# Mutations in a minibinder against a halobacterial ketosteroid isomerase-related protein

The target was a ketosteroid isomerase-related protein from Halobacteria, possibly a single domain of it. Its site consisted mainly of β-strands and adjoining loops, with both hydrophobic and charged side chains.

Target sequence: MDSDAAASGRGLVETYYDAVDAGDYDRLASVLAPDVVHDRPDRTLSGRETFVSFMRDGRPETETRHEVTATYRADDGGRVARGRLVGADGGGRFDFVDVFDVGDDGIRRIETFVRDDLRRG

Starting sequence of the 66-residue minibinder: MKEKTLSKKEIKKLIMSFLAPSLKPGSKLYQIFKFVQSNFSDDADDDIRFLVKFNKLLYKEIFKKR

This is the structural model for those sequences.
Amino acid sequence: MDSDAAASGRGLVETYYDAVDAGDYDRLASVLAPDVVHDRPDRTLSGRETFVSFMRDGRPETETRHEVTATYRADDGGRVARGRLVGADGGGRFDFVDVFDVGDDGIRRIETFVRDDLRRG
Amino acid sequence: MKEKTLSKKEIKKLIMSFLAPSLKPGSKLYQIFKFVQSNFSDDADDDIRFLVKFNKLLYKEIFKKR
């Protein structure tokens, strides 16, 4: 990594979503720190192997896509993304905000917030 | 390209504005949310971690309505 940590963090987050959506779990592992923590409303996942295993084998629906509608830098070097999760049928599942903590060894922490898809209304 | 940079306090506000439409005015969860909104701590990270836990309760409420 050179002097452009902000561009590096953007690339990691883009890869994260692309890998999850494609079911490319080797690629997903490549952007996560070994001790990554994913804190989400339904559970907390600790460790890269646990997280990847859950994304591969534990999700009730895997044919989904993250439609990211806005991204931001955090002033501590992290990132924030917001959007909606859509299914294979094109239907919204929920809206999300993800807050990323990014370190030298990849994504170290993800805090996920969810709400009902407001566009269903 | 001009990607906005957010402080921790701005991230907290973004999360709160994101969750607010899911709250029923007058409910217990709404009252807790308004109390937290009015009583900022010295540590925005602690507030964000509280919001993770709050969203767990709201998440259960959302799925009970489905």

All structures and outcomes were computational predictions, unconfirmed by experiment. Each mutant was made from, and compared with, the best binder design so far, called the template.

## E3D

Binder E3, in the N-terminal loop, packed against and hydrogen-bonded to target T71 and formed a salt bridge with R79. With E3D in place, predicted binding was about the same as for the template. D3 preserved these interactions and added contacts with target Y72 and R73, suggesting that either acid suited the position. The mutation was not retained.

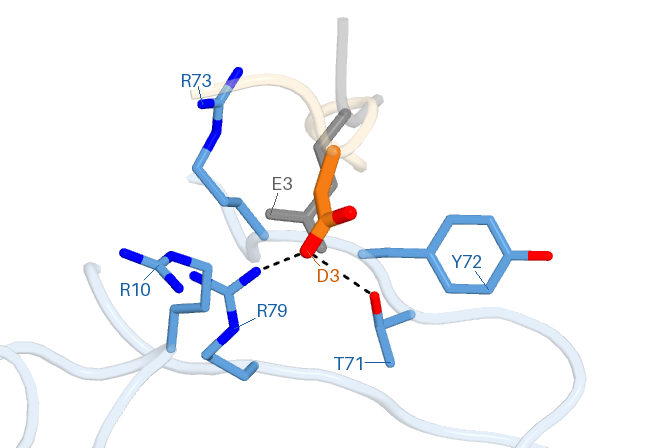
E3D beside target R10, T71, Y72, R73 and R79, with the old side chain gray, the new one orange and target residues blue. These views use one predicted model apiece and draw its polar contacts as dashes; the text follows the consensus of the predictions, so the two can differ.

## N55L and K56Y

In binder helix 3, N55 lay against target F113 and hydrogen-bonded to the V114 backbone, while K56 contacted target P41. The prediction marked this mutant as probably a worse binder. L55 had no stable contact, although Y56 took over hydrogen bonding to target V114. Loss of the asparagine's interactions may have contributed, but the two mutations were not separated.

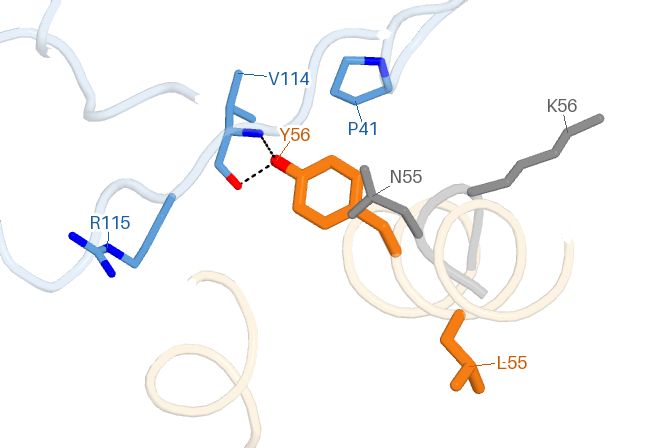
N55L and K56Y near target P41, V114 and R115, with the old binder superimposed on the new pose.

## L6K

Binder loop residue L6 rested on target Y72 and made backbone-to-backbone hydrogen bonds with R73 and D75. For L6K, predicted binding was steady, and the template was kept. Lysine reproduced these contacts, probably because backbone pairing needs no particular side chain and its aliphatic stem could stand in for leucine.

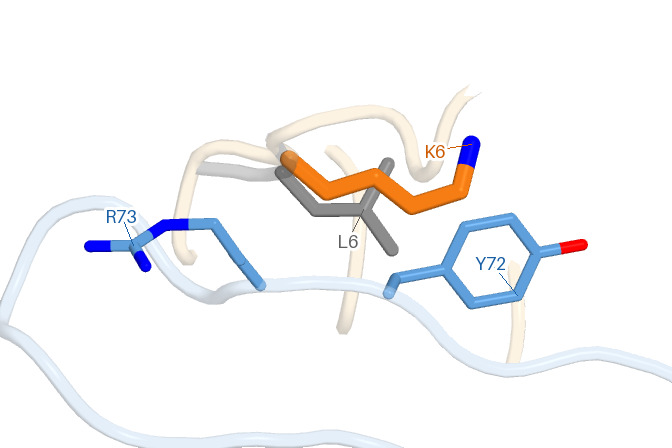
L6K beside target Y72 and R73.

## R66Q

The binder's C-terminal R66 formed a salt bridge with target D116. On evaluation, R66Q was predicted to do essentially nothing to binding, and it was not adopted. Glutamine made no persistent contact, which suggested that this terminal ion pair contributed little.

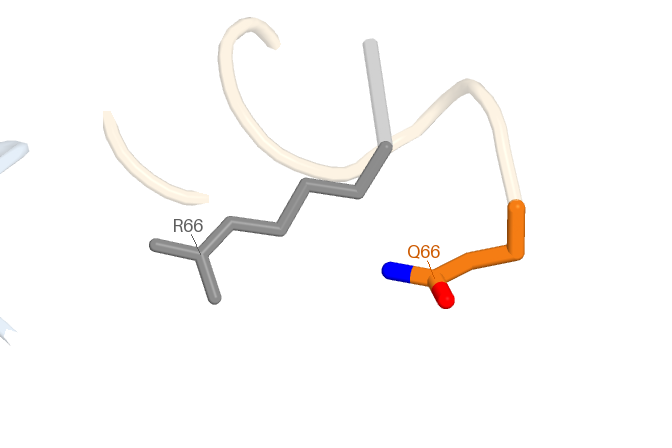
R66Q, with the old binder superimposed on the new pose and no target residue close enough to be drawn.

## K8F and I11Y

In binder helix 1, K8 formed a salt bridge with target D76, and I11 contacted target A74 and V80. The K8F/I11Y mutant underperformed the template in predicted binding. F8 only grazed target D75, while Y11 lay against V80 and V99. Either the lost charge pair or the added bulk at position 11 could have been responsible.

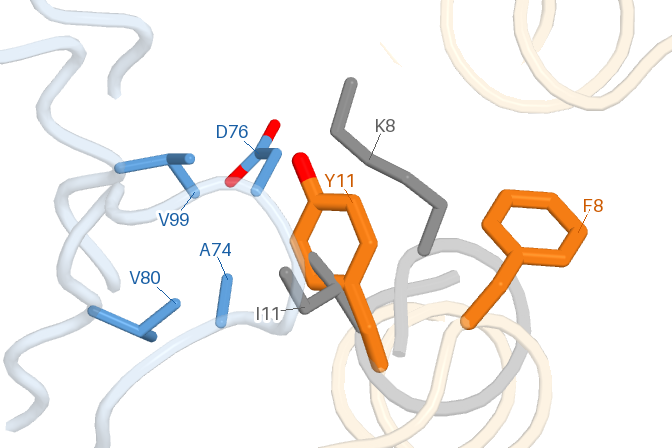
K8F and I11Y near target A74, D76, V80 and V99.

## E3W and N55Y

These mutations replaced binder E3, which engaged target T71 and R79, and binder N55, which engaged target F113 and V114. Next to the template, the mutant was predicted to bind worse. W3 spread over target R10, V13, T71, Y72 and R79 but lost the hydrogen bond and salt bridge. Y55 still hydrogen-bonded to target V114 and also reached P41. Broader aromatic packing apparently did not make up for the smaller polar residues.

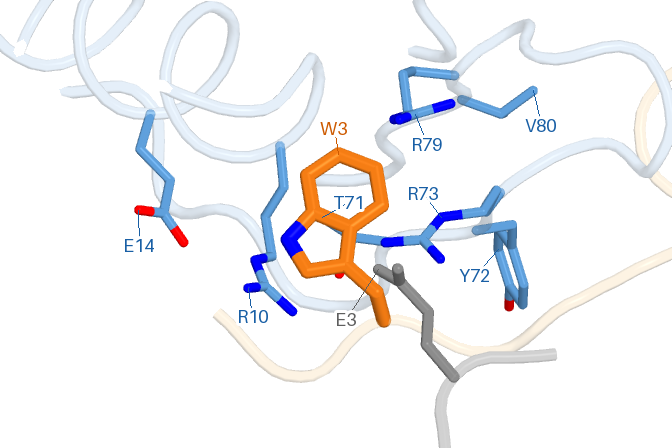
E3W among target R10, E14, T71, Y72, R73, R79 and V80.

## V52I

Binder V52, in helix 3, sat against target D39, E111 and F113. With V52I in place, predicted binding was stronger than for the template. I52 contacted target E111 and F113 but not D39, and the binder's R66 salt bridge disappeared. The contacts did not explain the gain, though isoleucine may have fitted better locally. This mutant became the template.

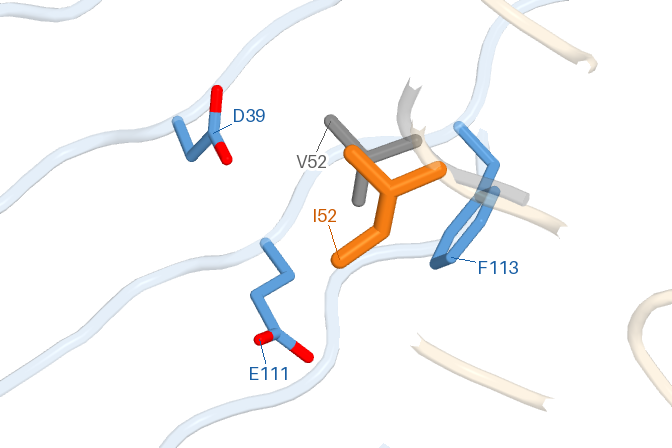
V52I beside target D39, E111 and F113.

## T5Y and F18R

Binder T5 contacted target R73 and D75, hydrogen-bonding to the former. F18, in helix 1, covered target D95, F96, V97, F113, V114 and R115. The double mutant was rated as probably a far worse binder. Y5 kept only its packing against target R73. R18 formed a salt bridge with target D95 but gave up most of the ring's packing and approached the positive charges of R82, R115 and R119. Lost packing and repulsion at position 18 were the likely causes, although T5Y could have contributed.

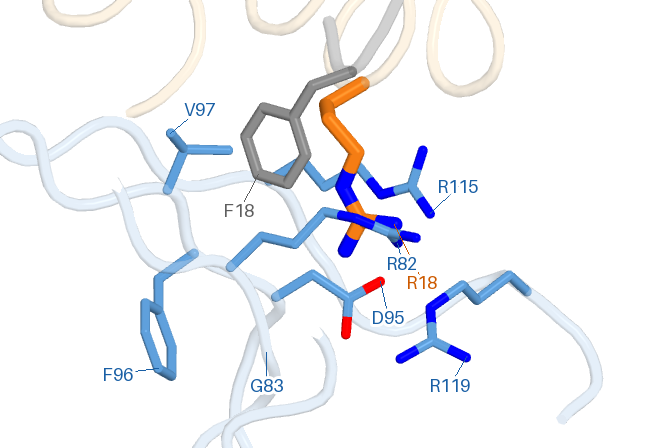
F18R among target R82, D95, F96, V97, R115 and R119.

## E3D and I52A

In the template, binder E3 engaged target T71, R73 and R79, and binder I52 contacted target E111 and F113. For E3D with I52A, predicted binding was higher. D3 formed salt bridges with both target R10 and R79. A52 kept its predecessor's partners, and binder I48 now reached target F113, perhaps because alanine left it room. E3D alone had been neutral in the starting design and I52A was never tested alone, so the gain could not be assigned to either. Both were carried forward.

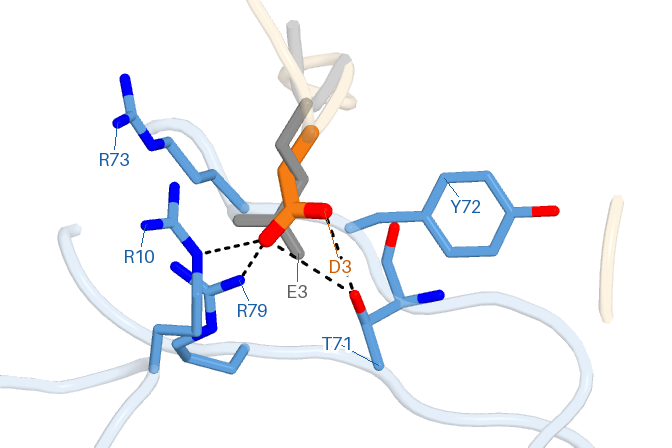
E3D beside target R10, T71, Y72, R73 and R79.

## L6I and Y59I

Binder L6 lay along target Y72, R73 and D75, while Y59, in helix 3, contacted target P41, D42 and V114. Together, L6I and Y59I were predicted to reduce binding. I6 preserved the backbone pairing, but I59 no longer reached target D42, and binder I11 lost target A74. A shorter reach at position 59 was plausible as a cause, though β-branching at position 6 could also have mattered.

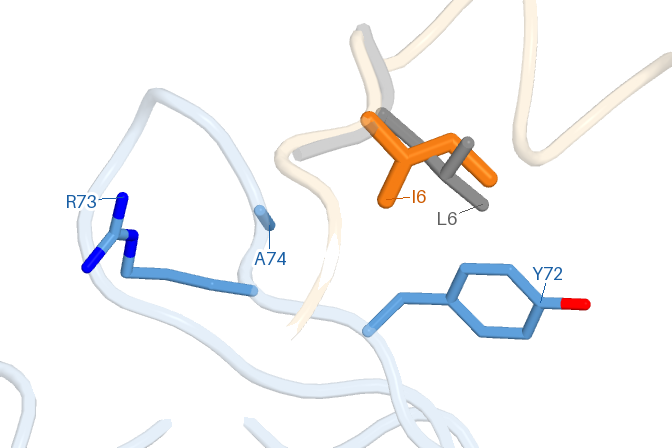
L6I beside target Y72, R73 and A74.

## L51G

Binder L51, in helix 3, made only marginal contact with target F113. In predicted binding, the L51G mutant fell far short of the template. G51 was similarly peripheral, and binder I48 lost its contact with F113. These small changes hardly accounted for the size of the effect. Glycine favors helices poorly and has no side chain to pack, so it may have undermined the binder's own structure.

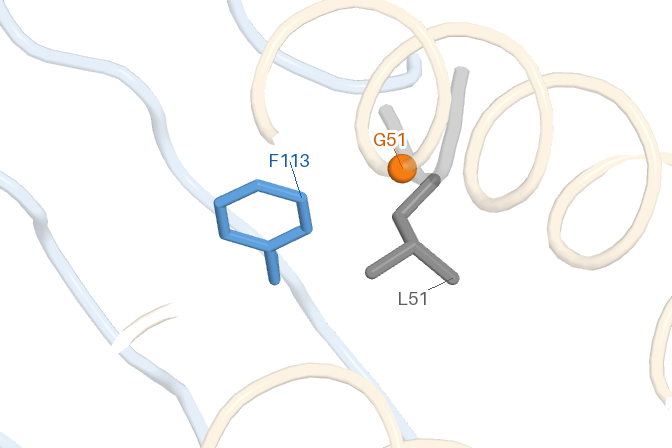
L51G near target F113.

## A52I and Y59R

Binder A52 faced target E111 and F113, and binder Y59 rested on target P41, D42 and V114. Compared with the template, the mutant was predicted to bind far worse. I52 contacted target D39 and F113, and binder L51 replaced I48 against F113. R59 kept the tyrosine's partners. Since isoleucine had served at position 52 earlier, a flexible cation may have been a poor substitute for the ring at 59, but no mutant isolated this.

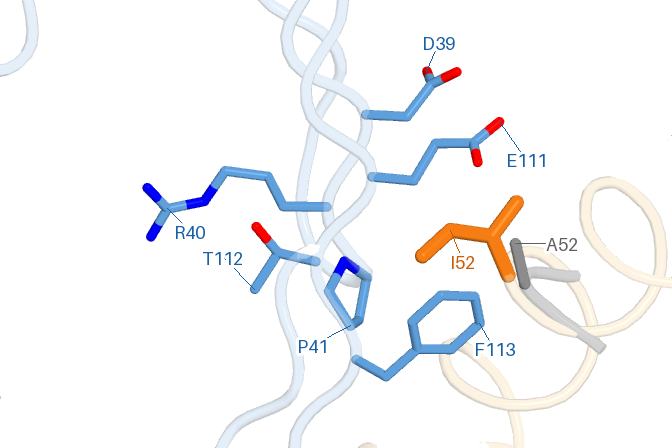
A52I among target D39, R40, P41, E111, T112 and F113.

## K9S and P21A

In binder helix 1, K9 had no consistent target contact, and P21 lay against target L118. With K9S and P21A in place, predicted binding was stronger than for the template. S9 remained off the interface and A21 only brushed target R115 and L118, but binder S22 and L58 both gained packing against R115. Removing proline may have let the helix end settle differently, although an effect of K9S could not be excluded. Both mutations entered the template.

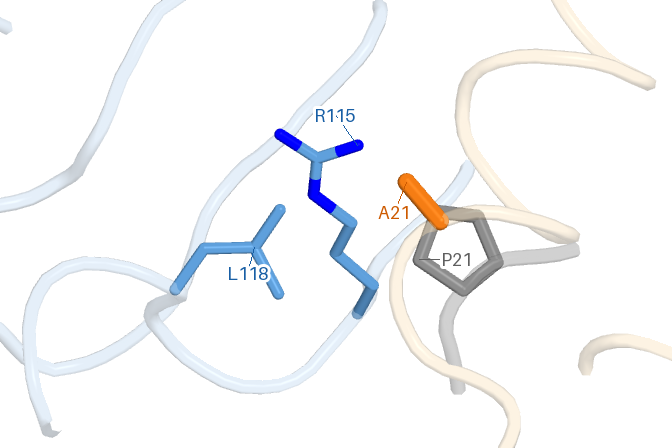
P21A near target R115 and L118.

## K8R and I11V

Binder K8 paired with target D76, and binder I11 contacted target V80. The prediction classed K8R with I11V as probably neutral, and the template stood. V11 still reached V80, whereas R8 only skimmed target D75, D76 and V99. The salt bridge therefore seemed dispensable, at least while position 8 stayed positive.

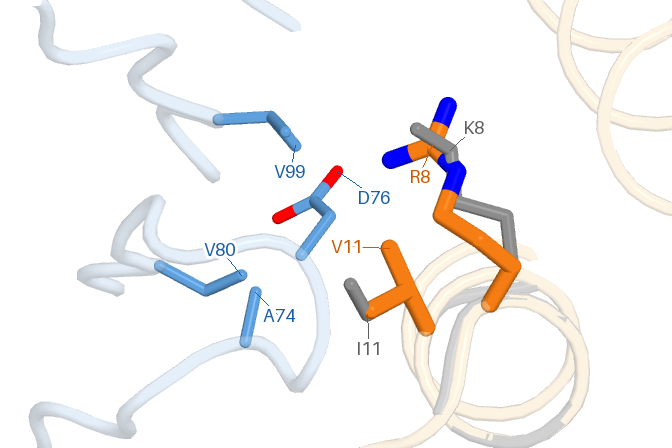
K8R and I11V near target A74, D76, V80 and V99.

## L6A and L51M

Binder L6 contacted target Y72 and the R73 and D75 backbones, while binder L51 lay at the edge of target F113. For L6A with L51M, predicted binding was lower. A6 lost the hydrogen bond to D75, and neighboring loop contacts shifted, with binder D3 no longer packed against target T71 and Y72. M51 remained marginal. A longer side chain at position 6 may have held the loop in place, though methionine could also have disturbed helix 3.

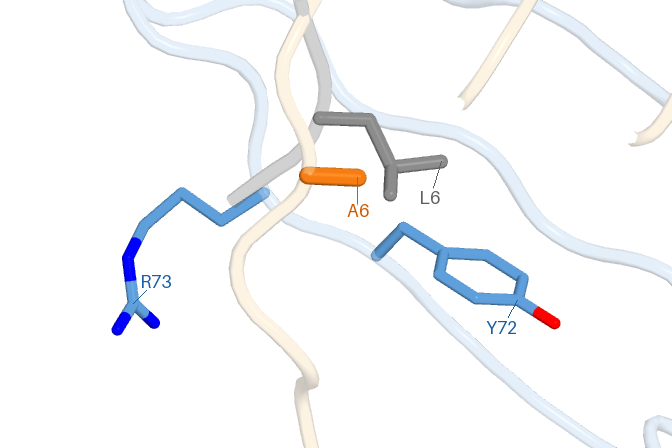
L6A beside target Y72 and R73.

## N55F

In this template, binder N55 fitted against target P41 and F113 and hydrogen-bonded to the V114 backbone. Examined alone, N55F was predicted to reduce binding greatly. F55 found no stable contact, and further along helix 3, L58 and I62 lost target R115 while Y59 lost V114. The ring could not supply the amide's hydrogen bond, and its bulk probably displaced this part of the helix.

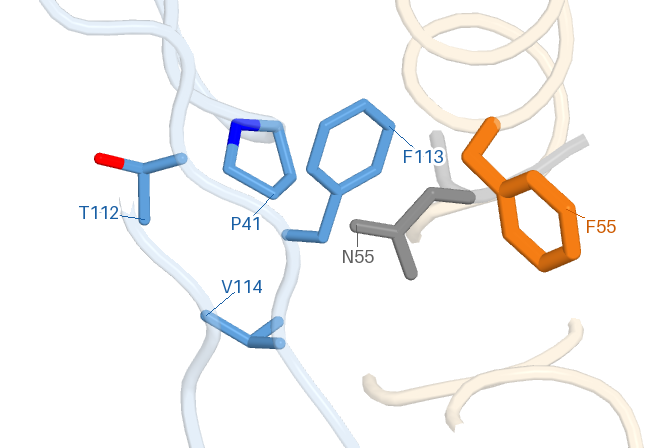
N55F near target P41, T112, F113 and V114.

## F18W

Binder F18 occupied the patch formed by target D95 to V97 and F113 to R115. The F18W mutant's predicted binding paralleled the template's, and it was not carried forward. Tryptophan kept the same packing partners and the backbone hydrogen bond to target R115. The patch apparently accepted a larger aromatic ring without rewarding it.

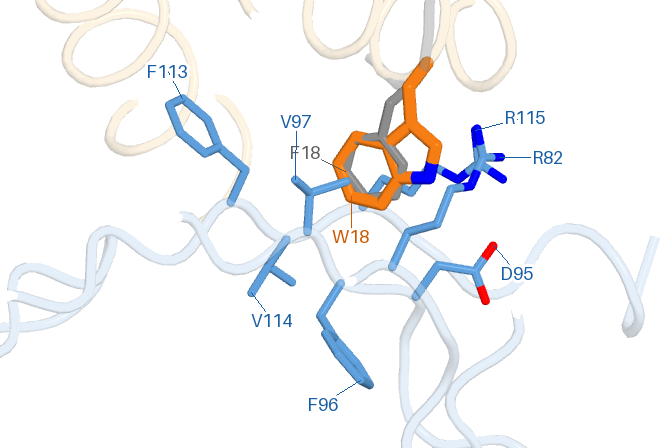
F18W among target R82, D95, F96, V97, F113, V114 and R115.

## D3N and L51R

Binder D3 formed salt bridges with target R10 and R79 and a hydrogen bond with T71, while binder L51 scarcely met target F113. Relative to the template, the mutant was expected to bind far worse. N3 was left with only a glancing contact to target R73. R51 paired with target E111 and lay against F113, from which binder I48 and A52 withdrew. The loop's lost charge and the altered packing of helix 3 could each have outweighed the new salt bridge.

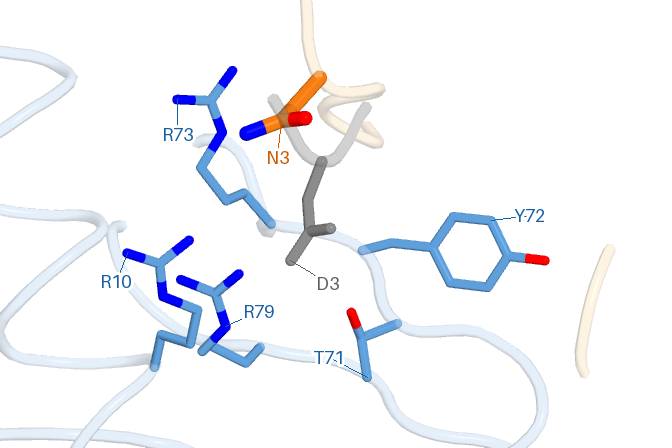
D3N near target R10, T71, Y72, R73 and R79.

## K8E and S22A

In binder helix 1, K8 paired with target D76 and S22 contacted target R115. With K8E and S22A in place, predicted binding was weaker than for the template. E8 put a negative charge beside D76. A22 still met R115, but binder L58 no longer did, and the R66 salt bridge, which had reappeared in the template, was lost. Repulsion at position 8 was a likely contributor, although it was not separated from S22A.

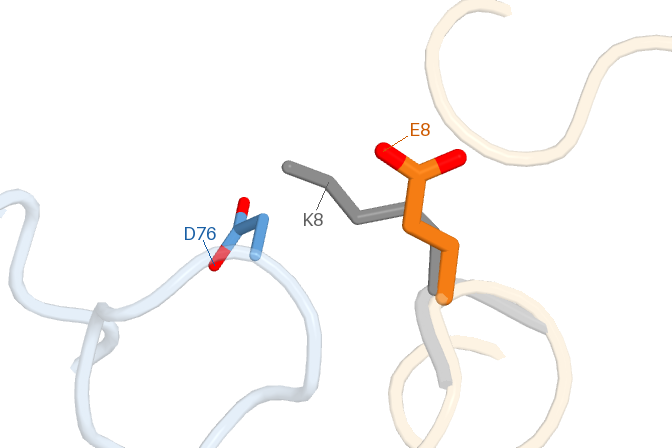
K8E beside target D76.

## The final design and the target's preferences

The best design carried E3D, K9S, P21A and V52A relative to the start. It was predicted to bind far better than the starting design, and its interface was modelled with confidence.

Final sequence: MKDKTLSKSEIKKLIMSFLAASLKPGSKLYQIFKFVQSNFSDDADDDIRFLAKFNKLLYKEIFKKR

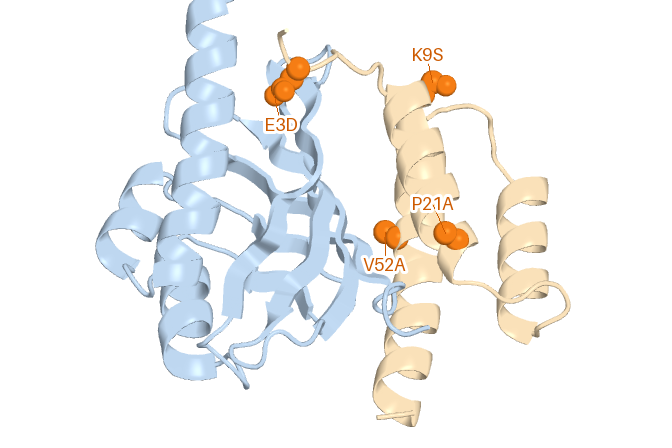
The final complex, with the target pale blue, the binder pale orange and side chains that differ from the start as orange spheres.

The predictions favored an N-terminal binder loop paired through the backbone of residues 4 and 6 with target R73 and D75. Position 3 was best served by an acid facing target R10 and R79, and position 6 by leucine or lysine against target Y72. In helix 1, they favored an aromatic residue at 18 over target V97 and F113, a compact aliphatic residue at 11, and a positive charge at 8 near target D76. Serine at 9 and alanine at 21 helped as a pair.

In helix 3, the preferred set was leucine at 51, alanine at 52 with I48 reaching target F113, asparagine at 55 bonded to the target V114 backbone, and tyrosine at 59 over target P41 and D42. The clearest substitutions to avoid were glycine at 51 and phenylalanine at 55. On the less direct evidence of double mutants, the predictions also disfavored arginine at 18, 51 or 59, an acid at 8, and loss of the negative charge at 3.